Scientist: An arginine, flanked by another arginine and a lysine, stands out on this helical site. The target is an HTH gntR-type domain-containing protein from Rhodobacterales.

Its sequence is: MNLPSSGRDDVRRTNADDVFGVLRDEIVSLDLIPGTKLSEADLARRFGVSRQPVREALIRLNHQRLVLVRPQQATVVCKISAKDILHSRFVRIAVEVEVARLACRNVTDRDLNALQHNLDKQEKAVEATDYRRFHTLDYRFHRLLCIAARAELIYRTVAESKQYVERICLLELAIPERFATTYQDHKAIFAALVERNSCEMEALLRVHLARLNGTLQSVRAQNPEFFDD

The starting minibinder, 81 residues long, is: MLERLIERFRFFMGEPISRRARRLDREFERARSEGEMIRLIDAALEAAKKDDKRFAQDLEEFLQFLRIYFGDDFLDRARRE

In silico complex, binder last:
């Protein structure tokens, strides 16, 4: 037994889910960069599984446009689509503006406490220049806003489109001071929520999410080989 | 209550969910109480402190999320189950 652990046998019965999750994480984090060829045989060997769960995982990744699966051709990691990123931004703005309106109406002291706790950790991550920690805290901040809105499932609808945004956000990490700007945006958004000022919160969110345009242009200019268009 | 906690774990760990978080989530399928779930998280946290600081931080933040939303003494009560 080369994988003994407290849950080893149960984990193997959902092998397609494991392969999918690991590969998605690697694509999104740019451990597997756009254009990387993925072999079912190599992946089956790497994961210690048959080819069937690998094929199932690759089909799911293809449906999410993270890989391109074609008959008799190597599966490849998709390039970043600027069009898909702009579509994701449109969806995020529409959803997060409504989340802001609902949050201003529904927020509780517990919600404010959780958001403040997250912001305190964001500050520490900025001070430590801890890019990956800040990225995690950023996502949690936006999810906590959905909780405050009593609309947590709405964020799940956006999450499937986020894979392209995650890759350009990671490439943006090479740009100093982006964390401080994003952190200041979050502080301002939180202050508007404390005041239950939905108009101000919406305006701040639109500015915050619009920064993606500048990020996209900058990242594409510096990494044209990663982009489709 | 246990199902609700498991759903909160999945939501909190986010998407994409890490391999270690996914393994821990699967162990929750065998838990029969909130106490068992919390003890599994405690064990995973201690292991992560040794070799995966980011996962350890994620688990610590989840435990703090539970204190905020379920009460300051919730974890202590659950651990005694």

Colleague: None of these binders has been made or tested, so the structures and binding effects are all predictions. Each variant is built on and compared with the template, the best design so far.

Scientist: Take R23H+Y69E. Binder Arg23 has no steady contact, while Tyr69 rests against target Arg110, Asp111, Ala114 and Ile147 and hydrogen-bonds to Asp111. Would this variant be preferred?

Colleague: No, the template is predicted to bind far better, and the variant has no reliable pose. Glutamate probably gives up the ring's packing and repels Asp111, though R23H may contribute.

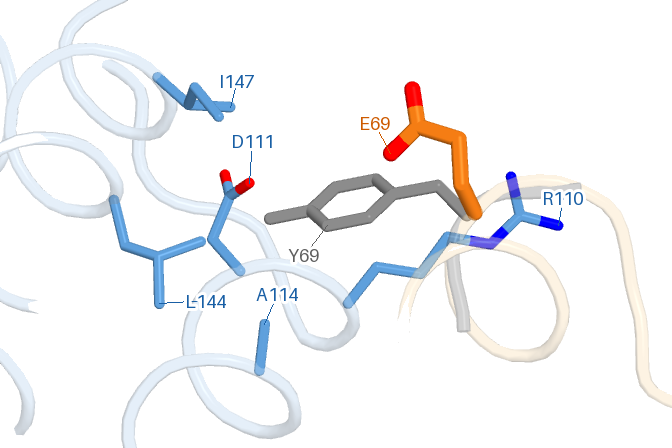
Y69E overlaid on the template's pose near target Arg110, Asp111 and Ala114, with the old side chain gray, the new one orange and target residues blue. These views use one predicted model apiece and draw its polar contacts as dashes; a bond that most other predictions lack is treated as absent in the text.

Scientist: In E29D+E61D, binder Glu29 lacks a steady partner. Glu61, on helix 4, lies against target Lys121 and forms salt bridges with Arg133 and Arg140. What is the predicted effect?

Colleague: Improvement, so this becomes the template. The pose shifts, and Asp61 keeps those bridges and adds one to Lys121, while Asp29 stays uninvolved. The shorter acid may sit well among these positive charges, but neither substitution can take sole credit.

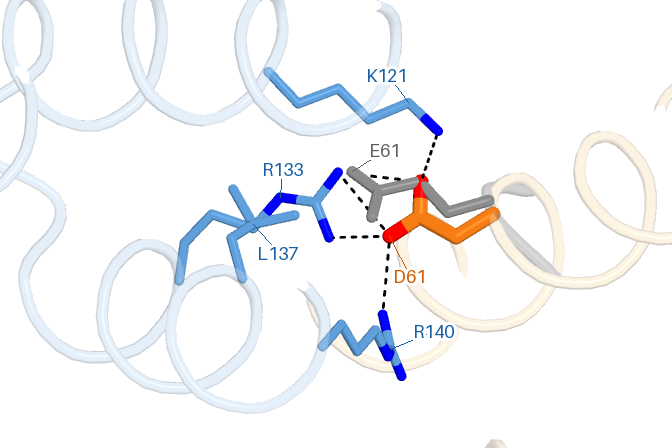
E61D beside target Lys121, Arg133 and Arg140.

Scientist: R8Y+D61T changes that aspartate and binder Arg8, which pairs with target Glu152. Where does it land?

Colleague: Far below the template in predicted binding, with no trustworthy pose. Both replacements are neutral, so lost salt bridges at either position could explain it.

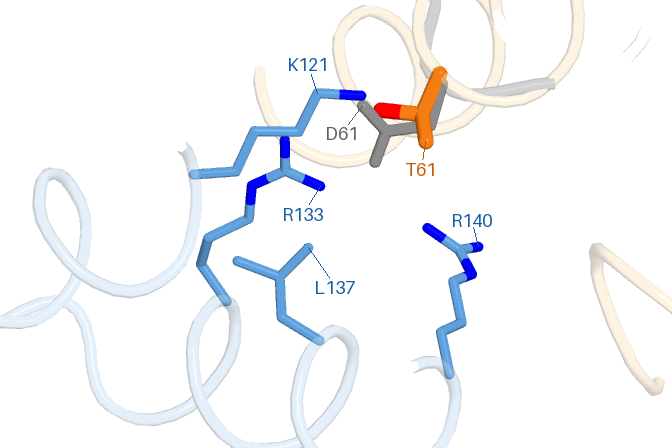
D61T overlaid on the template's pose near target Lys121, Arg133 and Arg140.

Scientist: E3D+D61N alters binder Glu3, which has no regular contact, and the bridging Asp61. Is it preferred?

Colleague: No, it is predicted to be much worse and finds no dependable placement. Asparagine has nearly aspartate's shape, which suggests that charge matters, although E3D comes along too.

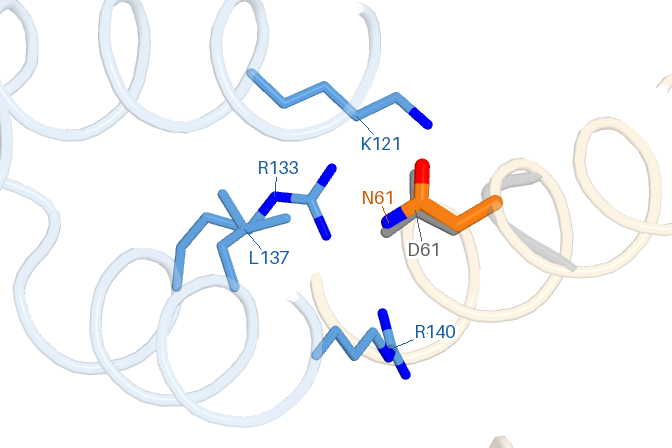
D61N overlaid on the template's pose near target Lys121, Arg133 and Arg140.

Scientist: F11W+D61W replaces Asp61 and binder Phe11, which lies against target Arg143, Glu152 and Tyr155 and makes a backbone hydrogen bond to Arg143. A verdict on the prediction?

Colleague: Decline, and a steep one, leaving the pose uncertain. Tryptophan at 61 cannot form salt bridges, and either bulky ring might crowd the interface.

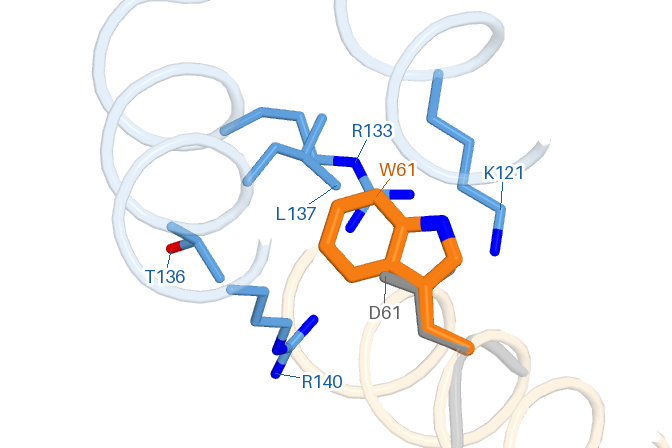
D61W overlaid on the template's pose near target Lys121, Arg133 and Arg140.

Scientist: For R54E+I68N, binder Arg54 leans on target Arg132 despite their like charges, and Ile68 nestles against target Arg110, Asn113, Ala114 and His117. Where does this one fall?

Colleague: Far below the template, by prediction, with no settled pose. Glutamate should suit Arg132, so I suspect the loss of isoleucine's nonpolar packing, but the effects cannot be separated.

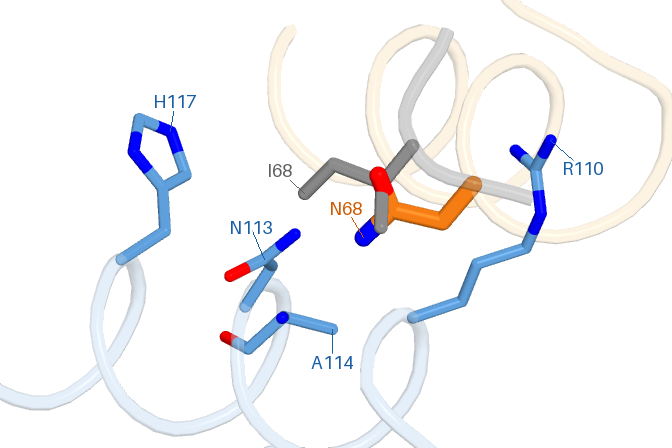
I68N beside target Arg110, Asn113, Ala114 and His117.

Scientist: In R22Q+D58Q, binder Arg22 has no steady contact in this template, while Asp58 bridges to target Arg133 and Arg140. Would it be favored?

Colleague: No, the template is expected to bind much better, and the variant cannot be placed reliably. Neutralizing Asp58 probably leaves those arginines short of a countercharge.

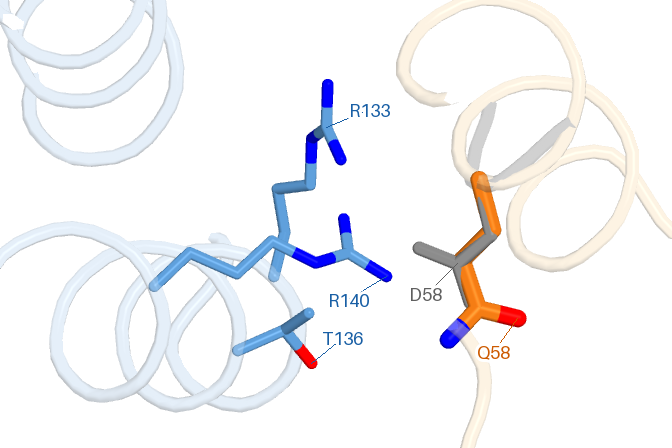
D58Q overlaid on the template's pose near target Arg133, Thr136 and Arg140.

Scientist: R22V+Y69N changes the same unengaged arginine and binder Tyr69, which covers target Arg110, Asp111 and Ala114 and hydrogen-bonds to Asp111. The predicted consequence, briefly?

Colleague: Decline, a large one, with no convincing pose. Asparagine is neutral, so repulsion cannot explain both results at 69. Losing the ring fits both, though each comes with another substitution.

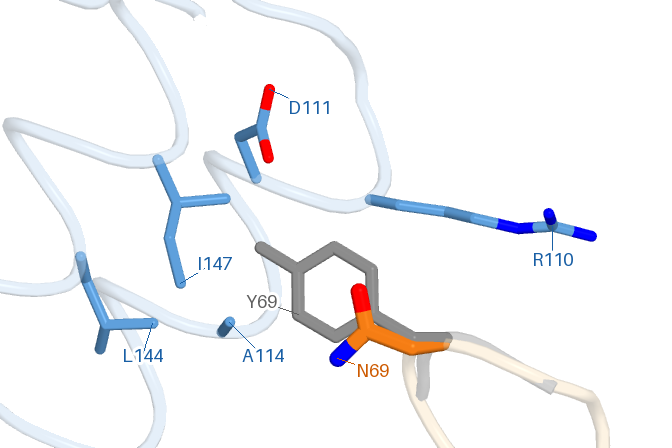
Y69N overlaid on the template's pose near target Arg110, Asp111 and Ala114.

Scientist: F28M+D61M replaces binder Phe28, which makes no lasting target contact, and Asp61 with its salt bridges. Where does it stand?

Colleague: Its predicted binding is far below the template's, and its placement is unclear. Methionine is flexible but uncharged, again pointing toward the missing acid. F28M might also disturb the fold.

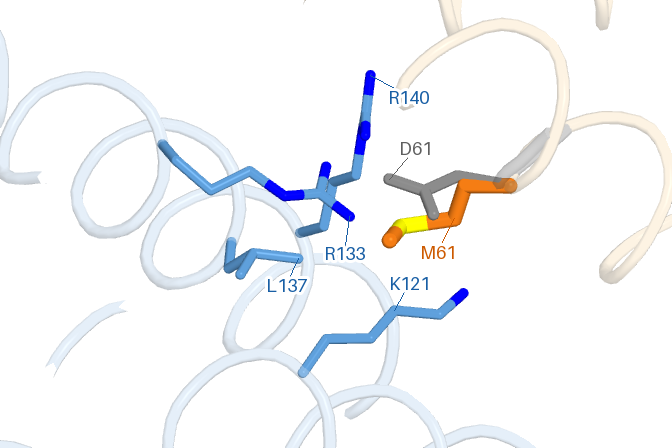
D61M overlaid on the template's pose near target Lys121, Arg133 and Arg140.

Scientist: R22N+D61K alters the binder's unpaired Arg22 and its bridging Asp61. Would you choose it over the template?

Colleague: No, it is predicted to bind far worse, and no reliable pose emerges. Lysine would bring a positive charge to target Lys121, Arg133 and Arg140, probably replacing attraction with repulsion.

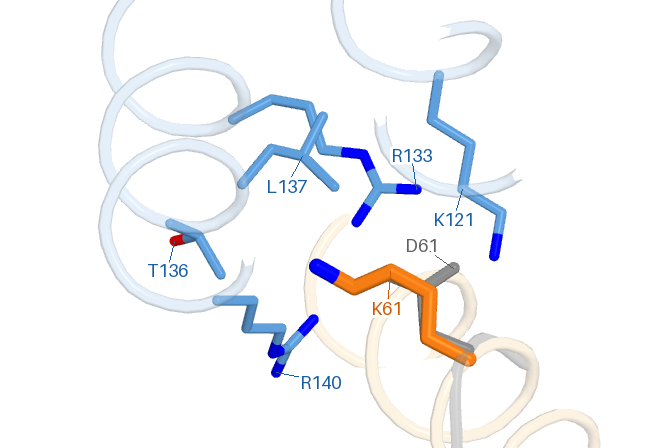
D61K overlaid on the template's pose near target Lys121, Arg133 and Arg140.

Scientist: F11E+G14A replaces binder Phe11, against target Arg143, Glu152 and Tyr155, and Gly14, a loop residue without a steady partner. What is the predicted change?

Colleague: None, essentially, so the template stays. In a shifted pose, Glu11 bridges to Arg143 but sits near the like-charged Glu152, and Ala14 grazes target Arg24. The new bridge may offset the lost ring packing.

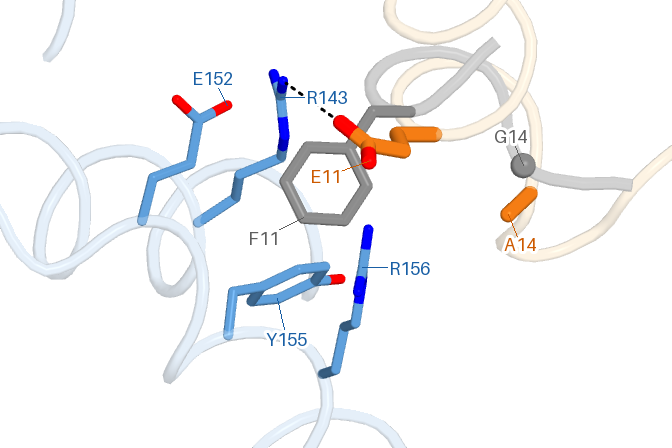
F11E+G14A, with target Arg143, Glu152, Tyr155 and Arg156 drawn.

Scientist: In D25G+R54K, binder Asp25 has no regular contact and Arg54 rests on target Arg132. Where does it land?

Colleague: Far below the template in the predictions. The pose moves, Lys54 only brushes target Thr136, and binder Asp58 loses its bridge to target Arg133. Gly25 has no steady contact, but glycine could loosen helix 2, so either substitution may be responsible.

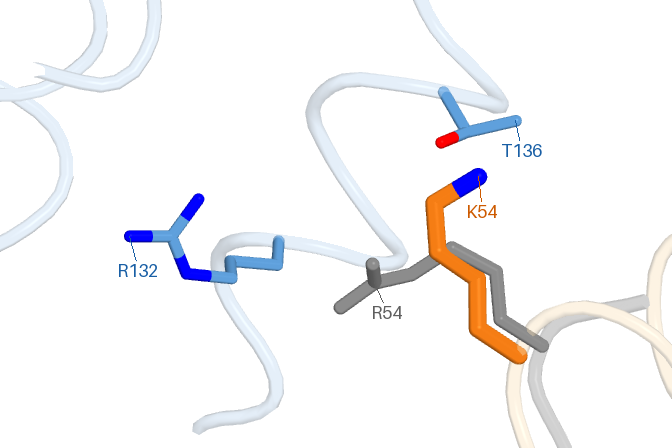
R54K beside target Arg132 and Thr136.

Scientist: E7D+Q57E changes binder Glu7, which lacks a steady contact, and Gln57, which lies against target Arg133. Is this variant preferred?

Colleague: Yes, it is predicted to bind better and becomes the template. The pose shifts, and Glu57 keeps the packing while adding a salt bridge to Arg133, despite target Asp130 nearby. That bridge is the likelier cause, since Asp7 remains unengaged, but it is not isolated.

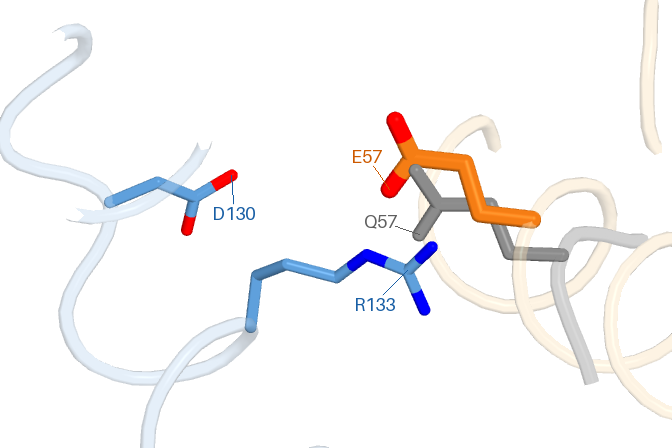
Q57E beside target Asp130 and Arg133.

Scientist: E15Q+E57Q alters that glutamate and the binder's loop residue Glu15, which pairs with target Arg24 and touches Ala159. A verdict on the computed effect?

Colleague: Decline, a sharp one, with no dependable pose. Both salt bridges are forfeited. Earlier templates tolerate Gln57, so losing Glu15's charge probably adds to the damage.

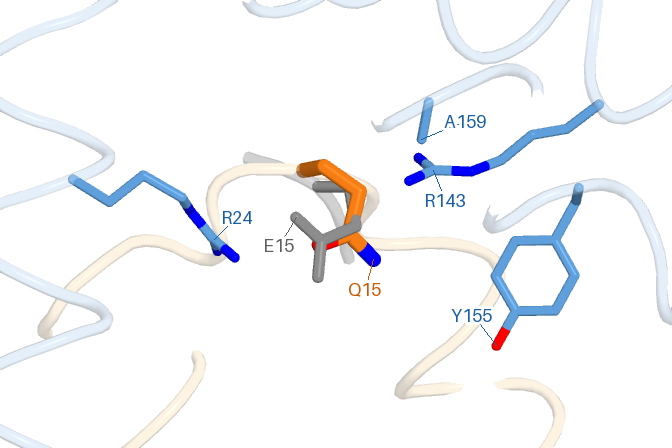
E15Q overlaid on the template's pose near target Arg24, Arg143, Tyr155 and Ala159.

Scientist: D61E+I68W changes binder Asp61, among its basic partners, and Ile68, against target Arg110, Asn113, Ala114 and His117. Where does it fall?

Colleague: Far below the template in modelled binding, with its pose unresolved. The starting design accommodates Glu61, so I suspect tryptophan is too large for position 68.

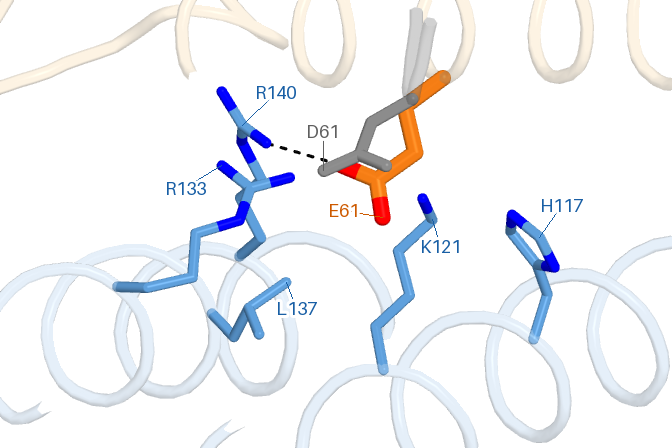
D61E beside target His117, Lys121, Arg133 and Arg140.

Scientist: F28L+D61E pairs the same substitution at the bridging aspartate with one at the binder's unengaged Phe28. Would it be preferred?

Colleague: No, neither is predicted to bind better, and the template stays. In a shifted pose, Glu61 bridges to target Lys121 and Arg133 and hydrogen-bonds to His117, but loses Arg140. Leu28 has no steady contact. Either acid seems workable at 61, which strengthens the case against Trp68.

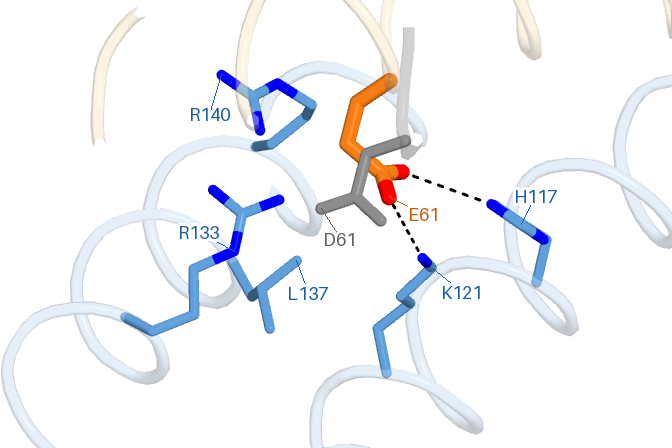
D61E beside target His117, Lys121, Arg133 and Arg140.

Scientist: In I17T+F65L, binder Ile17 makes a backbone hydrogen bond to target Asp25, and Phe65 sits against target Leu144 and Ile147. The predicted consequence?

Colleague: Improvement, and both substitutions are kept. Thr17 only skims target Arg24 and Asp25, and Leu65 grazes Ala114 and Leu144, which does not explain the gain. But the pose shifts, bringing binder Arg8 onto target Ile147, Phe11 onto Cys146 and Phe12 onto Leu144. The smaller side chains may let helix 1 settle closer.

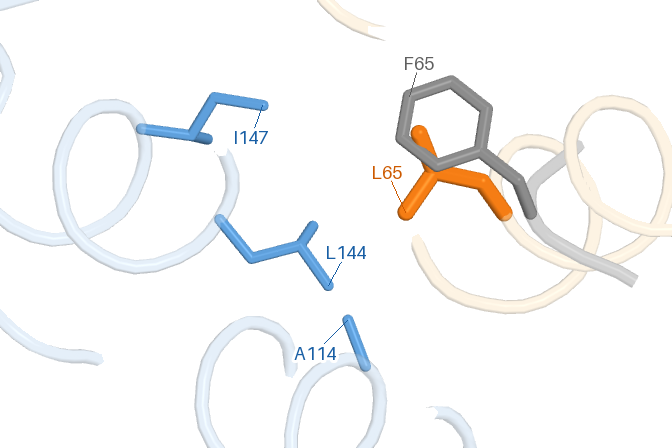
F65L beside target Ala114, Leu144 and Ile147.

Scientist: Which design is best overall?

Colleague: That last one, carrying E7D+I17T+E29D+Q57E+E61D+F65L. It is predicted to bind far better than the start, and its modelled interface is confident.

Its sequence is: MLERLIDRFRFFMGEPTSRRARRLDREFDRARSEGEMIRLIDAALEAAKKDDKRFAEDLEDFLQLLRIYFGDDFLDRARRE

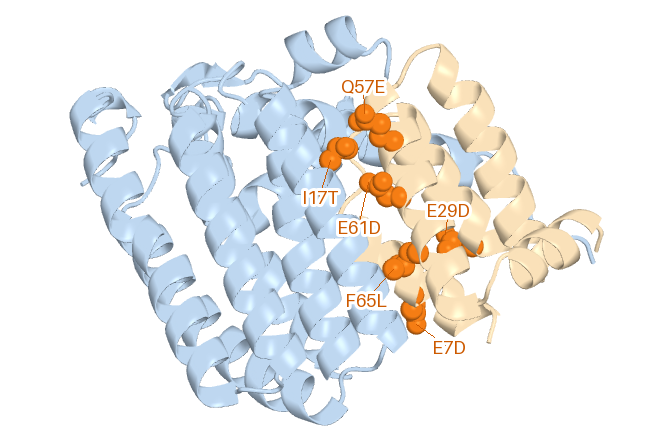
The final complex, with the target pale blue, the binder pale orange and side chains that differ from the start as orange spheres.

Scientist: So what does this target want from a binder?

Colleague: The predictions chiefly favor acids on helix 4, at binder positions 57, 58 and 61, facing target Lys121, Arg133 and Arg140. Aspartate or glutamate can serve at 61, whereas every variant with a neutral or positive residue there fares badly. Further along, they favor isoleucine at 68 against target Ala114 and His117, and tyrosine at 69 reaching Asp111, with leucine sufficient at 65.

Elsewhere, the favored design has binder Arg8 paired with target Glu152, Glu15 with Arg24, and Arg54 with Asp130. Its Arg19, Arg22 and Arg26 meet target Asp17 and Asp18, while its Phe11 and Phe12 supply packing around target Arg143 and Leu144, though glutamate appears tolerable at 11.

The predictions argue against neutralizing the acids, putting asparagine or tryptophan at 68, or replacing the ring at 69 with a smaller polar group. Since the substitutions come in pairs, each single-position preference remains an inference.